# Designing a minibinder for an antibiotic biosynthesis monooxygenase

The target is an antibiotic biosynthesis monooxygenase from Actinomycetes.

Target sequence: MQTSMRVRGQLVCRTPEELATVLEALPLHAELTRKEPGCVSFEVSRTEDPYVFDVDEVFVDASAYELHRQRLAASEWGRRTAGVERRYAVEESTHTDG

Starting binder sequence: SKYYLFNLFDENDKLVMQFPPIESKSKKLKIILNNEEYEVTYDYKKVSKSKERVPVTFTKKDGTTKEYYFQKKLVN

Computed backbone of the complex, before any changes:
Amino acid sequence: MQTSMRVRGQLVCRTPEELATVLEALPLHAELTRKEPGCVSFEVSRTEDPYVFDVDEVFVDASAYELHRQRLAASEWGRRTAGVERRYAVEESTHTDG
Amino acid sequence: SKYYLFNLFDENDKLVMQFPPIESKSKKLKIILNNEEYEVTYDYKKVSKSKERVPVTFTKKDGTTKEYYFQKKLVN
Repeated sequence: MQTSMRVRGQLVCRTPEELATVLEALPLHAELTRKEPGCVSFEVSRTEDPYVFDVDEVFVDASAYELHRQRLAASEWGRRTAGVERRYAVEESTHTDG
Repeated sequence: SKYYLFNLFDENDKLVMQFPPIESKSKKLKIILNNEEYEVTYDYKKVSKSKERVPVTFTKKDGTTKEYYFQKKLVN
């Protein structure tokens, strides 16, 4: 039994400074996340609101997701964007090997 | 093409989140909002069939709860 983790939602900047920080730091954060062994996909894209980003991330299981959260918390991205509002739904899905 | 989104409203009818439909077979749903993590329990069938906002309970780690409201929105 496999249980994947999917994170969908929005990263919401409230100030021009937060937006500038996200735009500057996101490329490296995305690169490092996609290199994590348990990361299936990682997408962050602009929306019609220039201050809001759509987030869609998939990890192979709960352990992979937790490792990602630990790396994120210790990272430059985590430190620089700690105050940026996150509105995420974290969904755990069970898959049957078929 | 057509698809559904779920709108999440607070007690003051303010739109707080918008996200794609959650699979009815999902075992657990967690929400991260305002740097807080909540466990959420809801009736997917009721949310899917309702014309109005459906109350849902968000539970923090310390056991305190807050009510929000789901409403399904069709997007063309």

All structures and outcomes here are a model's predictions, plausible but untested by experiment.

## The paired strand and its neighbours

Does mutating the binder's leucine 29 to phenylalanine make it a better binder?

Prediction: No, a worse one. Leu29 only grazes the target's Ala89 and Val90, and with phenylalanine the binder cannot be placed reliably. Such light contacts do not explain the loss.

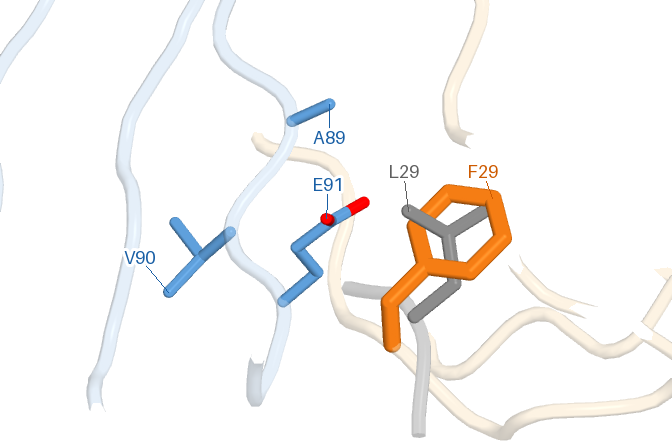
Leucine 29 to phenylalanine, with the old side chain gray, the new one orange, and target Ala89, Val90 and Glu91 blue. Only one of the repeated predictions is pictured each time, with dashes for its possible hydrogen bonds; only those that persist from model to model count as bonds in the text.

Do isoleucine 32 to glutamine and glutamate 37 to aspartate render the binder less effective?

Prediction: Yes, far less effective. Binder Ile32 pairs its backbone with target Tyr88 and rests against that residue and Val90, while binder Glu37 forms a salt bridge with target Arg69. No dependable complex emerges after mutation. Glutamine's polarity, aspartate's shorter reach or both could be responsible.

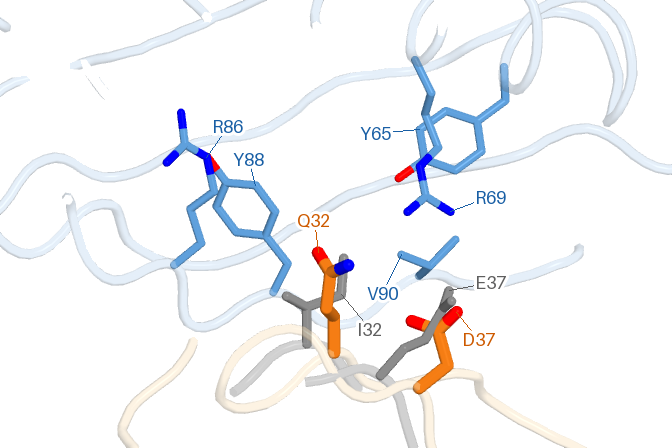
Isoleucine 32 to glutamine and glutamate 37 to aspartate, with target Arg69, Tyr88 and Val90.

Are lysine 28 to asparagine and leucine 29 to valine together affinity-enhancing, affinity-reducing or affinity-neutral?

Prediction: Affinity-reducing. Binder Lys28 shares a backbone hydrogen bond with target Glu92, beside the light contacts of binder Leu29. Shortening both side chains leaves the binding arrangement uncertain, and neither can be singled out.

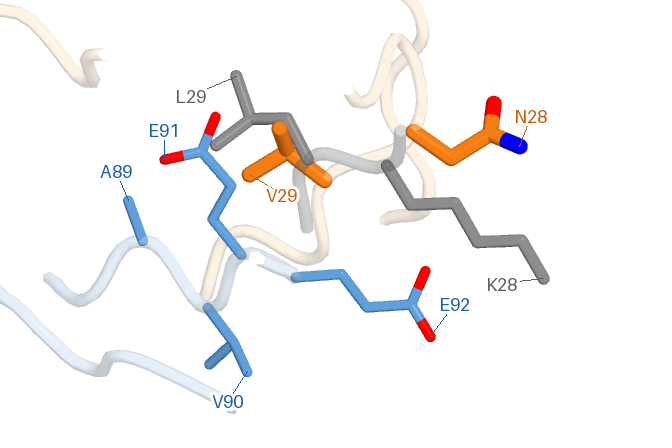
Lysine 28 to asparagine and leucine 29 to valine, beside target Ala89 through Glu92.

Is lysine 27 to tyrosine, with glutamate 37 to tyrosine, an upgrade?

Prediction: No, a large downgrade. Binder Lys27 lies against target Thr94, and binder Glu37 pairs with target Arg69. The new design has no settled placement. Neutral tyrosine cannot keep the salt bridge, though either mutation may contribute.

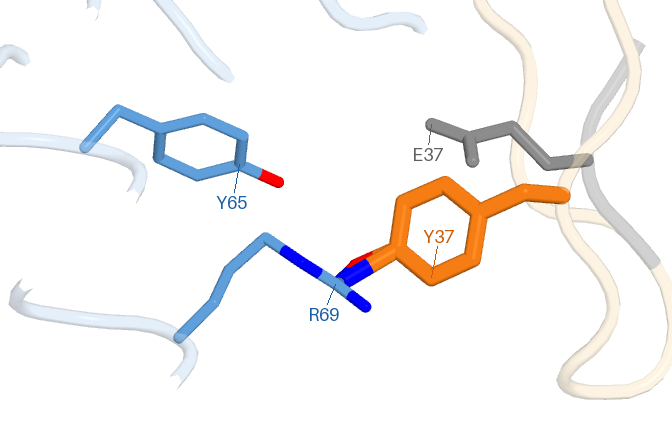
Glutamate 37 to tyrosine, with target Tyr65 and Arg69.

How does a design with glutamate 23 to threonine and leucine 29 to histidine compare with the baseline?

Prediction: It probably underperforms by a wide margin, so the starting design remains the baseline. Binder Glu23 has a backbone-mediated hydrogen bond with target Glu91, and binder Leu29 brushes target Ala89 and Val90. The mutant docks unconvincingly, perhaps because threonine reshapes the loop or histidine is too polar.

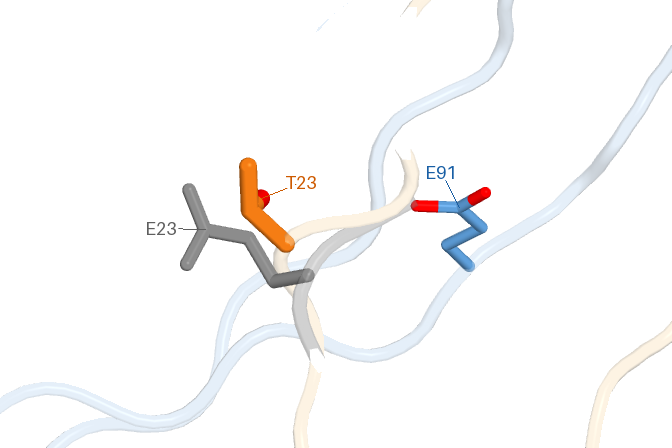
Glutamate 23 to threonine, beside target Glu91.

## Side chains facing the target's Arg87, Ala89 and Glu91

Do asparagine 7 to glutamate and isoleucine 22 to leucine make this a better binder?

Prediction: Yes, they do, and both join the baseline. Binder position 7 has no lasting target contact before or after. Binder Leu22 rests on target Glu91 as isoleucine does, but binder Leu29 now packs against target Ala89 and Glu91. This suggests a closer fit, which either mutation could produce.

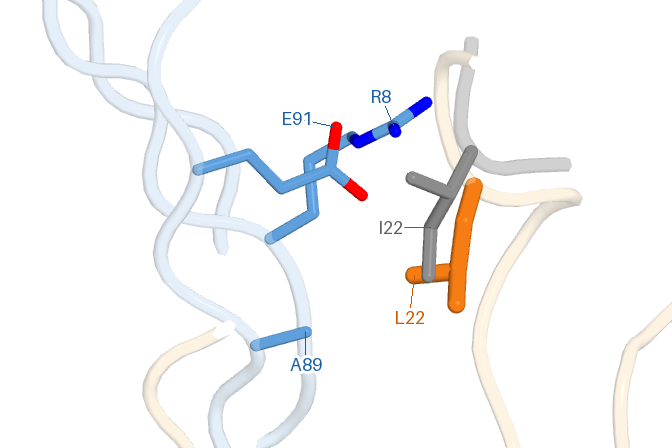
Isoleucine 22 to leucine, with target Arg8, Ala89 and Glu91.

Does methionine 17 to glutamine render the binder less effective?

Prediction: Yes, much less effective. Binder Met17 lies against target Arg87 and Tyr88, whereas the glutamine design yields no trustworthy complex. The side chains are similar in size, so a polar amide probably suits this spot poorly.

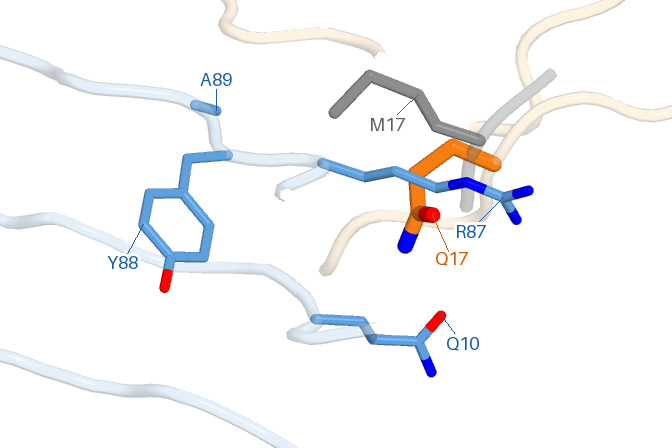
Methionine 17 to glutamine, with target Gln10, Arg87, Tyr88 and Ala89.

Which describes methionine 17 to leucine plus leucine 33 to tyrosine: affinity-enhancing, affinity-reducing or affinity-neutral?

Prediction: Affinity-reducing. Binder Leu17 keeps the contacts with target Arg87 and Tyr88 and adds Ala89. Binder position 33 touches target Arg87 either way. These contacts leave the decline unexplained.

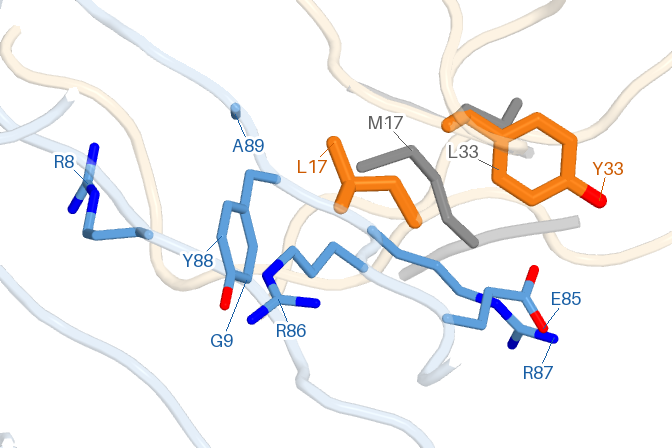
Methionine 17 to leucine and leucine 33 to tyrosine, with target Arg87, Tyr88 and Ala89.

Is leucine 29 to histidine, on its own, an upgrade?

Prediction: No, a steep downgrade. In this baseline Leu29 packs against target Ala89 and Glu91, and histidine alone is enough to make the docking unreliable. The position appears to need a nonpolar side chain.

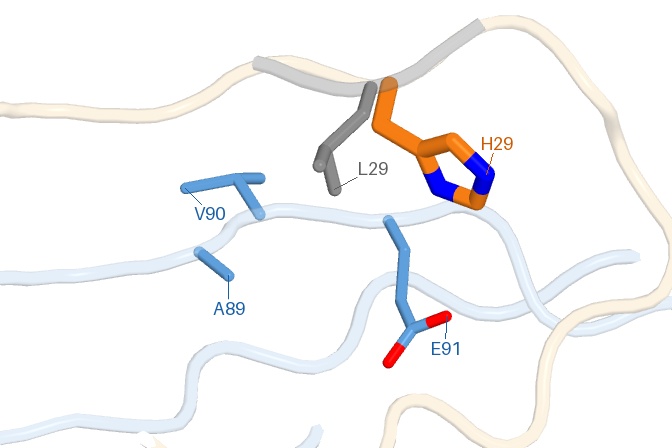
Leucine 29 to histidine, beside target Ala89, Val90 and Glu91.

How does isoleucine 31 to leucine fare against the baseline?

Prediction: It probably underperforms. Both side chains touch target Ala89, so the contacts give no reason. Isoleucine branches next to the backbone and generally favors strands, which may matter in this binder strand.

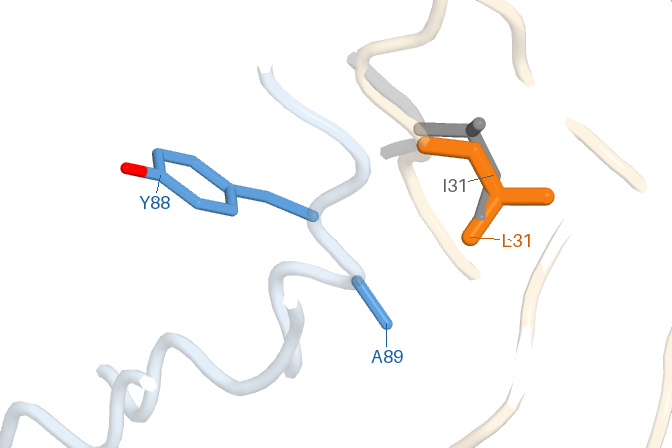
Isoleucine 31 to leucine, with target Tyr88 and Ala89.

Does leucine 33 to tryptophan make this a better binder?

Prediction: No, a worse one. Binder position 33 trades packing against target Arg87 for a hydrogen bond to target Glu85, and binder Met17 loses contact with target Tyr88. The new bond apparently fails to repay the lost packing.

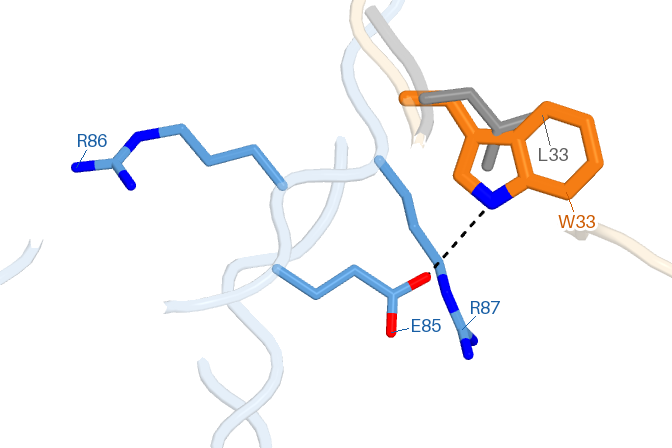
Leucine 33 to tryptophan, with target Glu85, Arg86 and Arg87.

## Both faces of the paired strand

Do lysine 30 to methionine and glutamate 39 to asparagine render the binder less effective?

Prediction: No, more effective, and both are carried forward. Binder Met30 keeps lysine's backbone hydrogen bond with target Val90 and adds packing against it. Binder position 39 has no steady target contact in either form. Elsewhere, binder Lys28 gains packing with target Glu92, while binder Leu33 eases off target Arg87. Nonpolar methionine meeting valine is a plausible cause, but it is not tested alone.

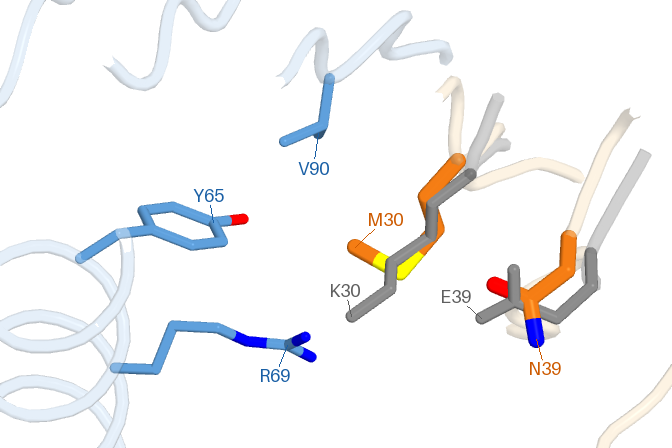
Lysine 30 to methionine and glutamate 39 to asparagine, with target Tyr65, Arg69 and Val90.

Is leucine 33 to phenylalanine affinity-enhancing, affinity-reducing or affinity-neutral?

Prediction: Roughly affinity-neutral, so leucine stays. Both side chains merely skim target Glu85, Arg86 and Arg87. A baseline salt bridge between binder Glu23 and target Arg6 disappears at no evident cost.

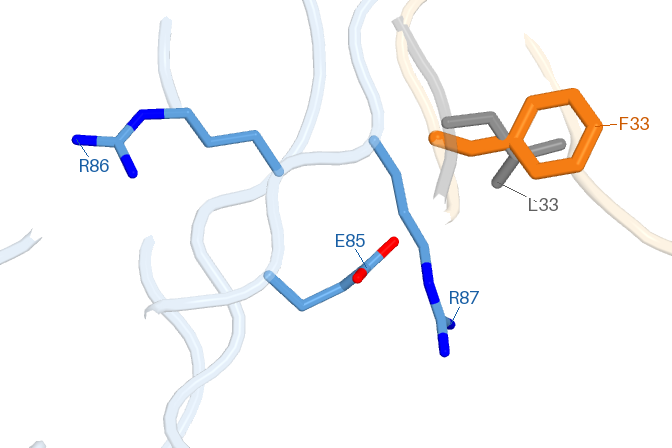
Leucine 33 to phenylalanine, near target Glu85, Arg86 and Arg87.

Is proline 21 to tyrosine, with isoleucine 31 to tyrosine, an upgrade?

Prediction: No, a severe downgrade. Binder Pro21 makes a backbone hydrogen bond to target Arg8, and binder Ile31 sits on target Ala89. With two tyrosines, no clear binding mode survives. A loosened loop or crowding at binder position 31 could explain this.

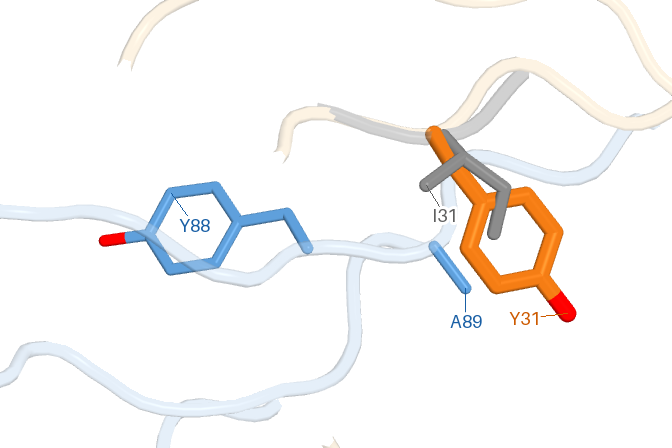
Isoleucine 31 to tyrosine, with target Tyr88 and Ala89.

## Behind the interface and around the target's Glu91

How does leucine 8 to valine compare with the baseline?

Prediction: It probably outperforms it by a wide margin, and becomes the new baseline. Neither side chain holds a target contact. Yet binder Leu22 gains packing with target Arg6 and a backbone hydrogen bond to target Glu91, and binder Met30 reaches target Tyr65. Meanwhile binder Glu23 loses its links to target Arg6 and Glu91, and binder Lys28 its backbone bond to target Glu92. The effect seems indirect: smaller, strand-favoring valine may adjust how the binder's sheet sits.

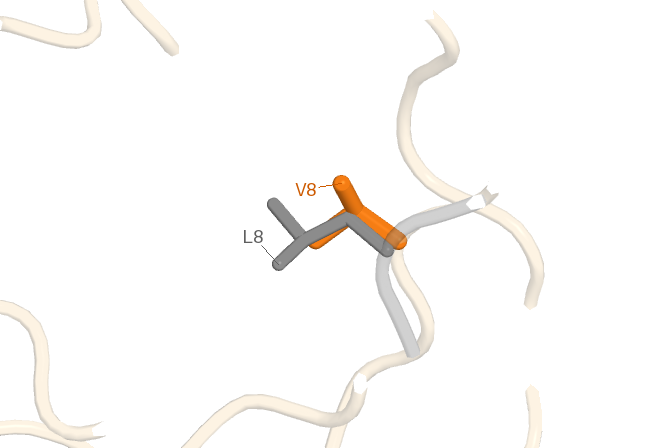
Leucine 8 to valine, with no target residue near enough to show.

Does leucine 29 to phenylalanine make this baseline a better binder?

Prediction: No, it is about the same, and leucine stays. Both residues pack against target Ala89 and Glu91. Binder Glu23 takes over from Leu22 in contacting target Arg6 and hydrogen-bonding to target Glu91. Binder Val16 gains a backbone bond to target Arg87, while binder Met30 leaves target Tyr65. The same mutation harms the starting design, so its effect evidently depends on the surrounding sequence.

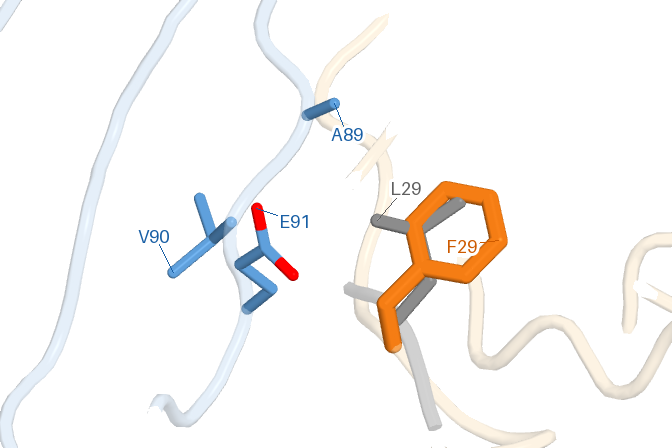
Leucine 29 to phenylalanine, with target Ala89, Val90 and Glu91.

Does tyrosine 42 to arginine render the binder less effective?

Prediction: Yes, less effective. Binder Tyr42 just reaches target Glu91, but arginine finds no steady partner despite its complementary charge. Binder Leu29 stops packing against that glutamate, and binder Leu22 loses its hydrogen bond to it and its contact with target Arg6. New bonds from binder Glu23 to target Arg6 and Glu91, and from binder Lys27 to target Glu92, apparently do not compensate.

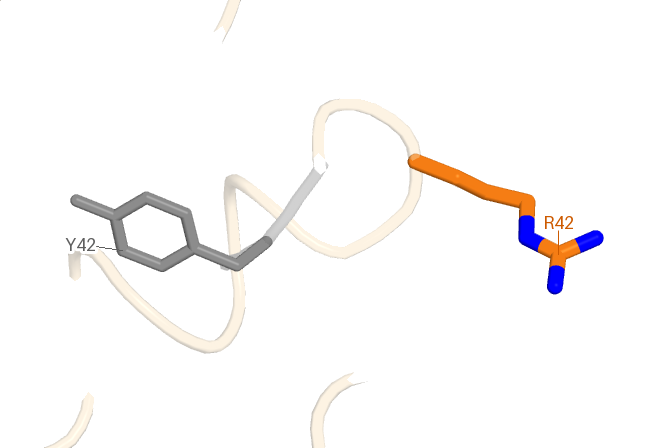
Tyrosine 42 to arginine, with the old binder overlaid on the new pose and no target residue near enough to show.

## The whole interface

The best design carries asparagine 7 to glutamate, leucine 8 to valine, isoleucine 22 to leucine, lysine 30 to methionine and glutamate 39 to asparagine. It is predicted to be far better than the start, with a confidently modelled interface.

Final binder sequence: SKYYLFEVFDENDKLVMQFPPLESKSKKLMIILNNEEYNVTYDYKKVSKSKERVPVTFTKKDGTTKEYYFQKKLVN

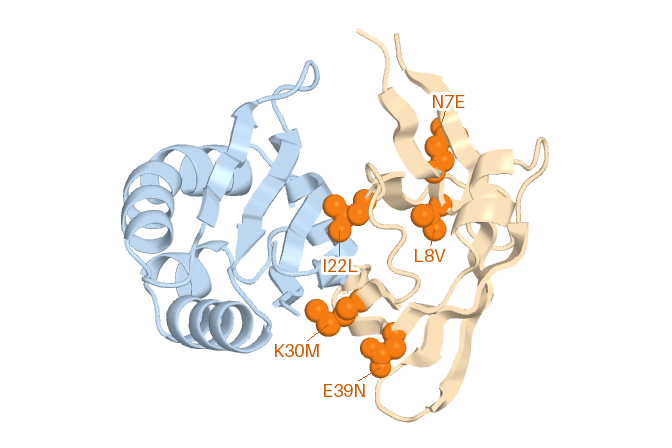
The final complex, with the target pale blue, the binder pale orange and the mutated side chains as orange spheres.

The predictions favor a binder strand paired with the target's, through backbone bonds from binder Met30 to target Val90 and binder Ile32 to target Tyr88. Nonpolar side chains surround this pairing. Binder Met17 covers target Arg87 and Tyr88, binder Phe19, Leu29 and Ile31 gather on target Ala89, and binder Met30 spans target Tyr65 and Val90. On the flanks, binder Pro20 meets target Arg8, binder Leu22 meets target Arg6 and Glu91, and acidic binder Glu37 pairs with target Arg69. Away from the target, valine is preferred to leucine at binder position 8.

In the binder, the predictions argue against polar replacements at 17 and 29, leucine at 31, tryptophan at 33 and arginine at 42. They also favor keeping Ile32 and Glu37, although that evidence comes only from paired mutations.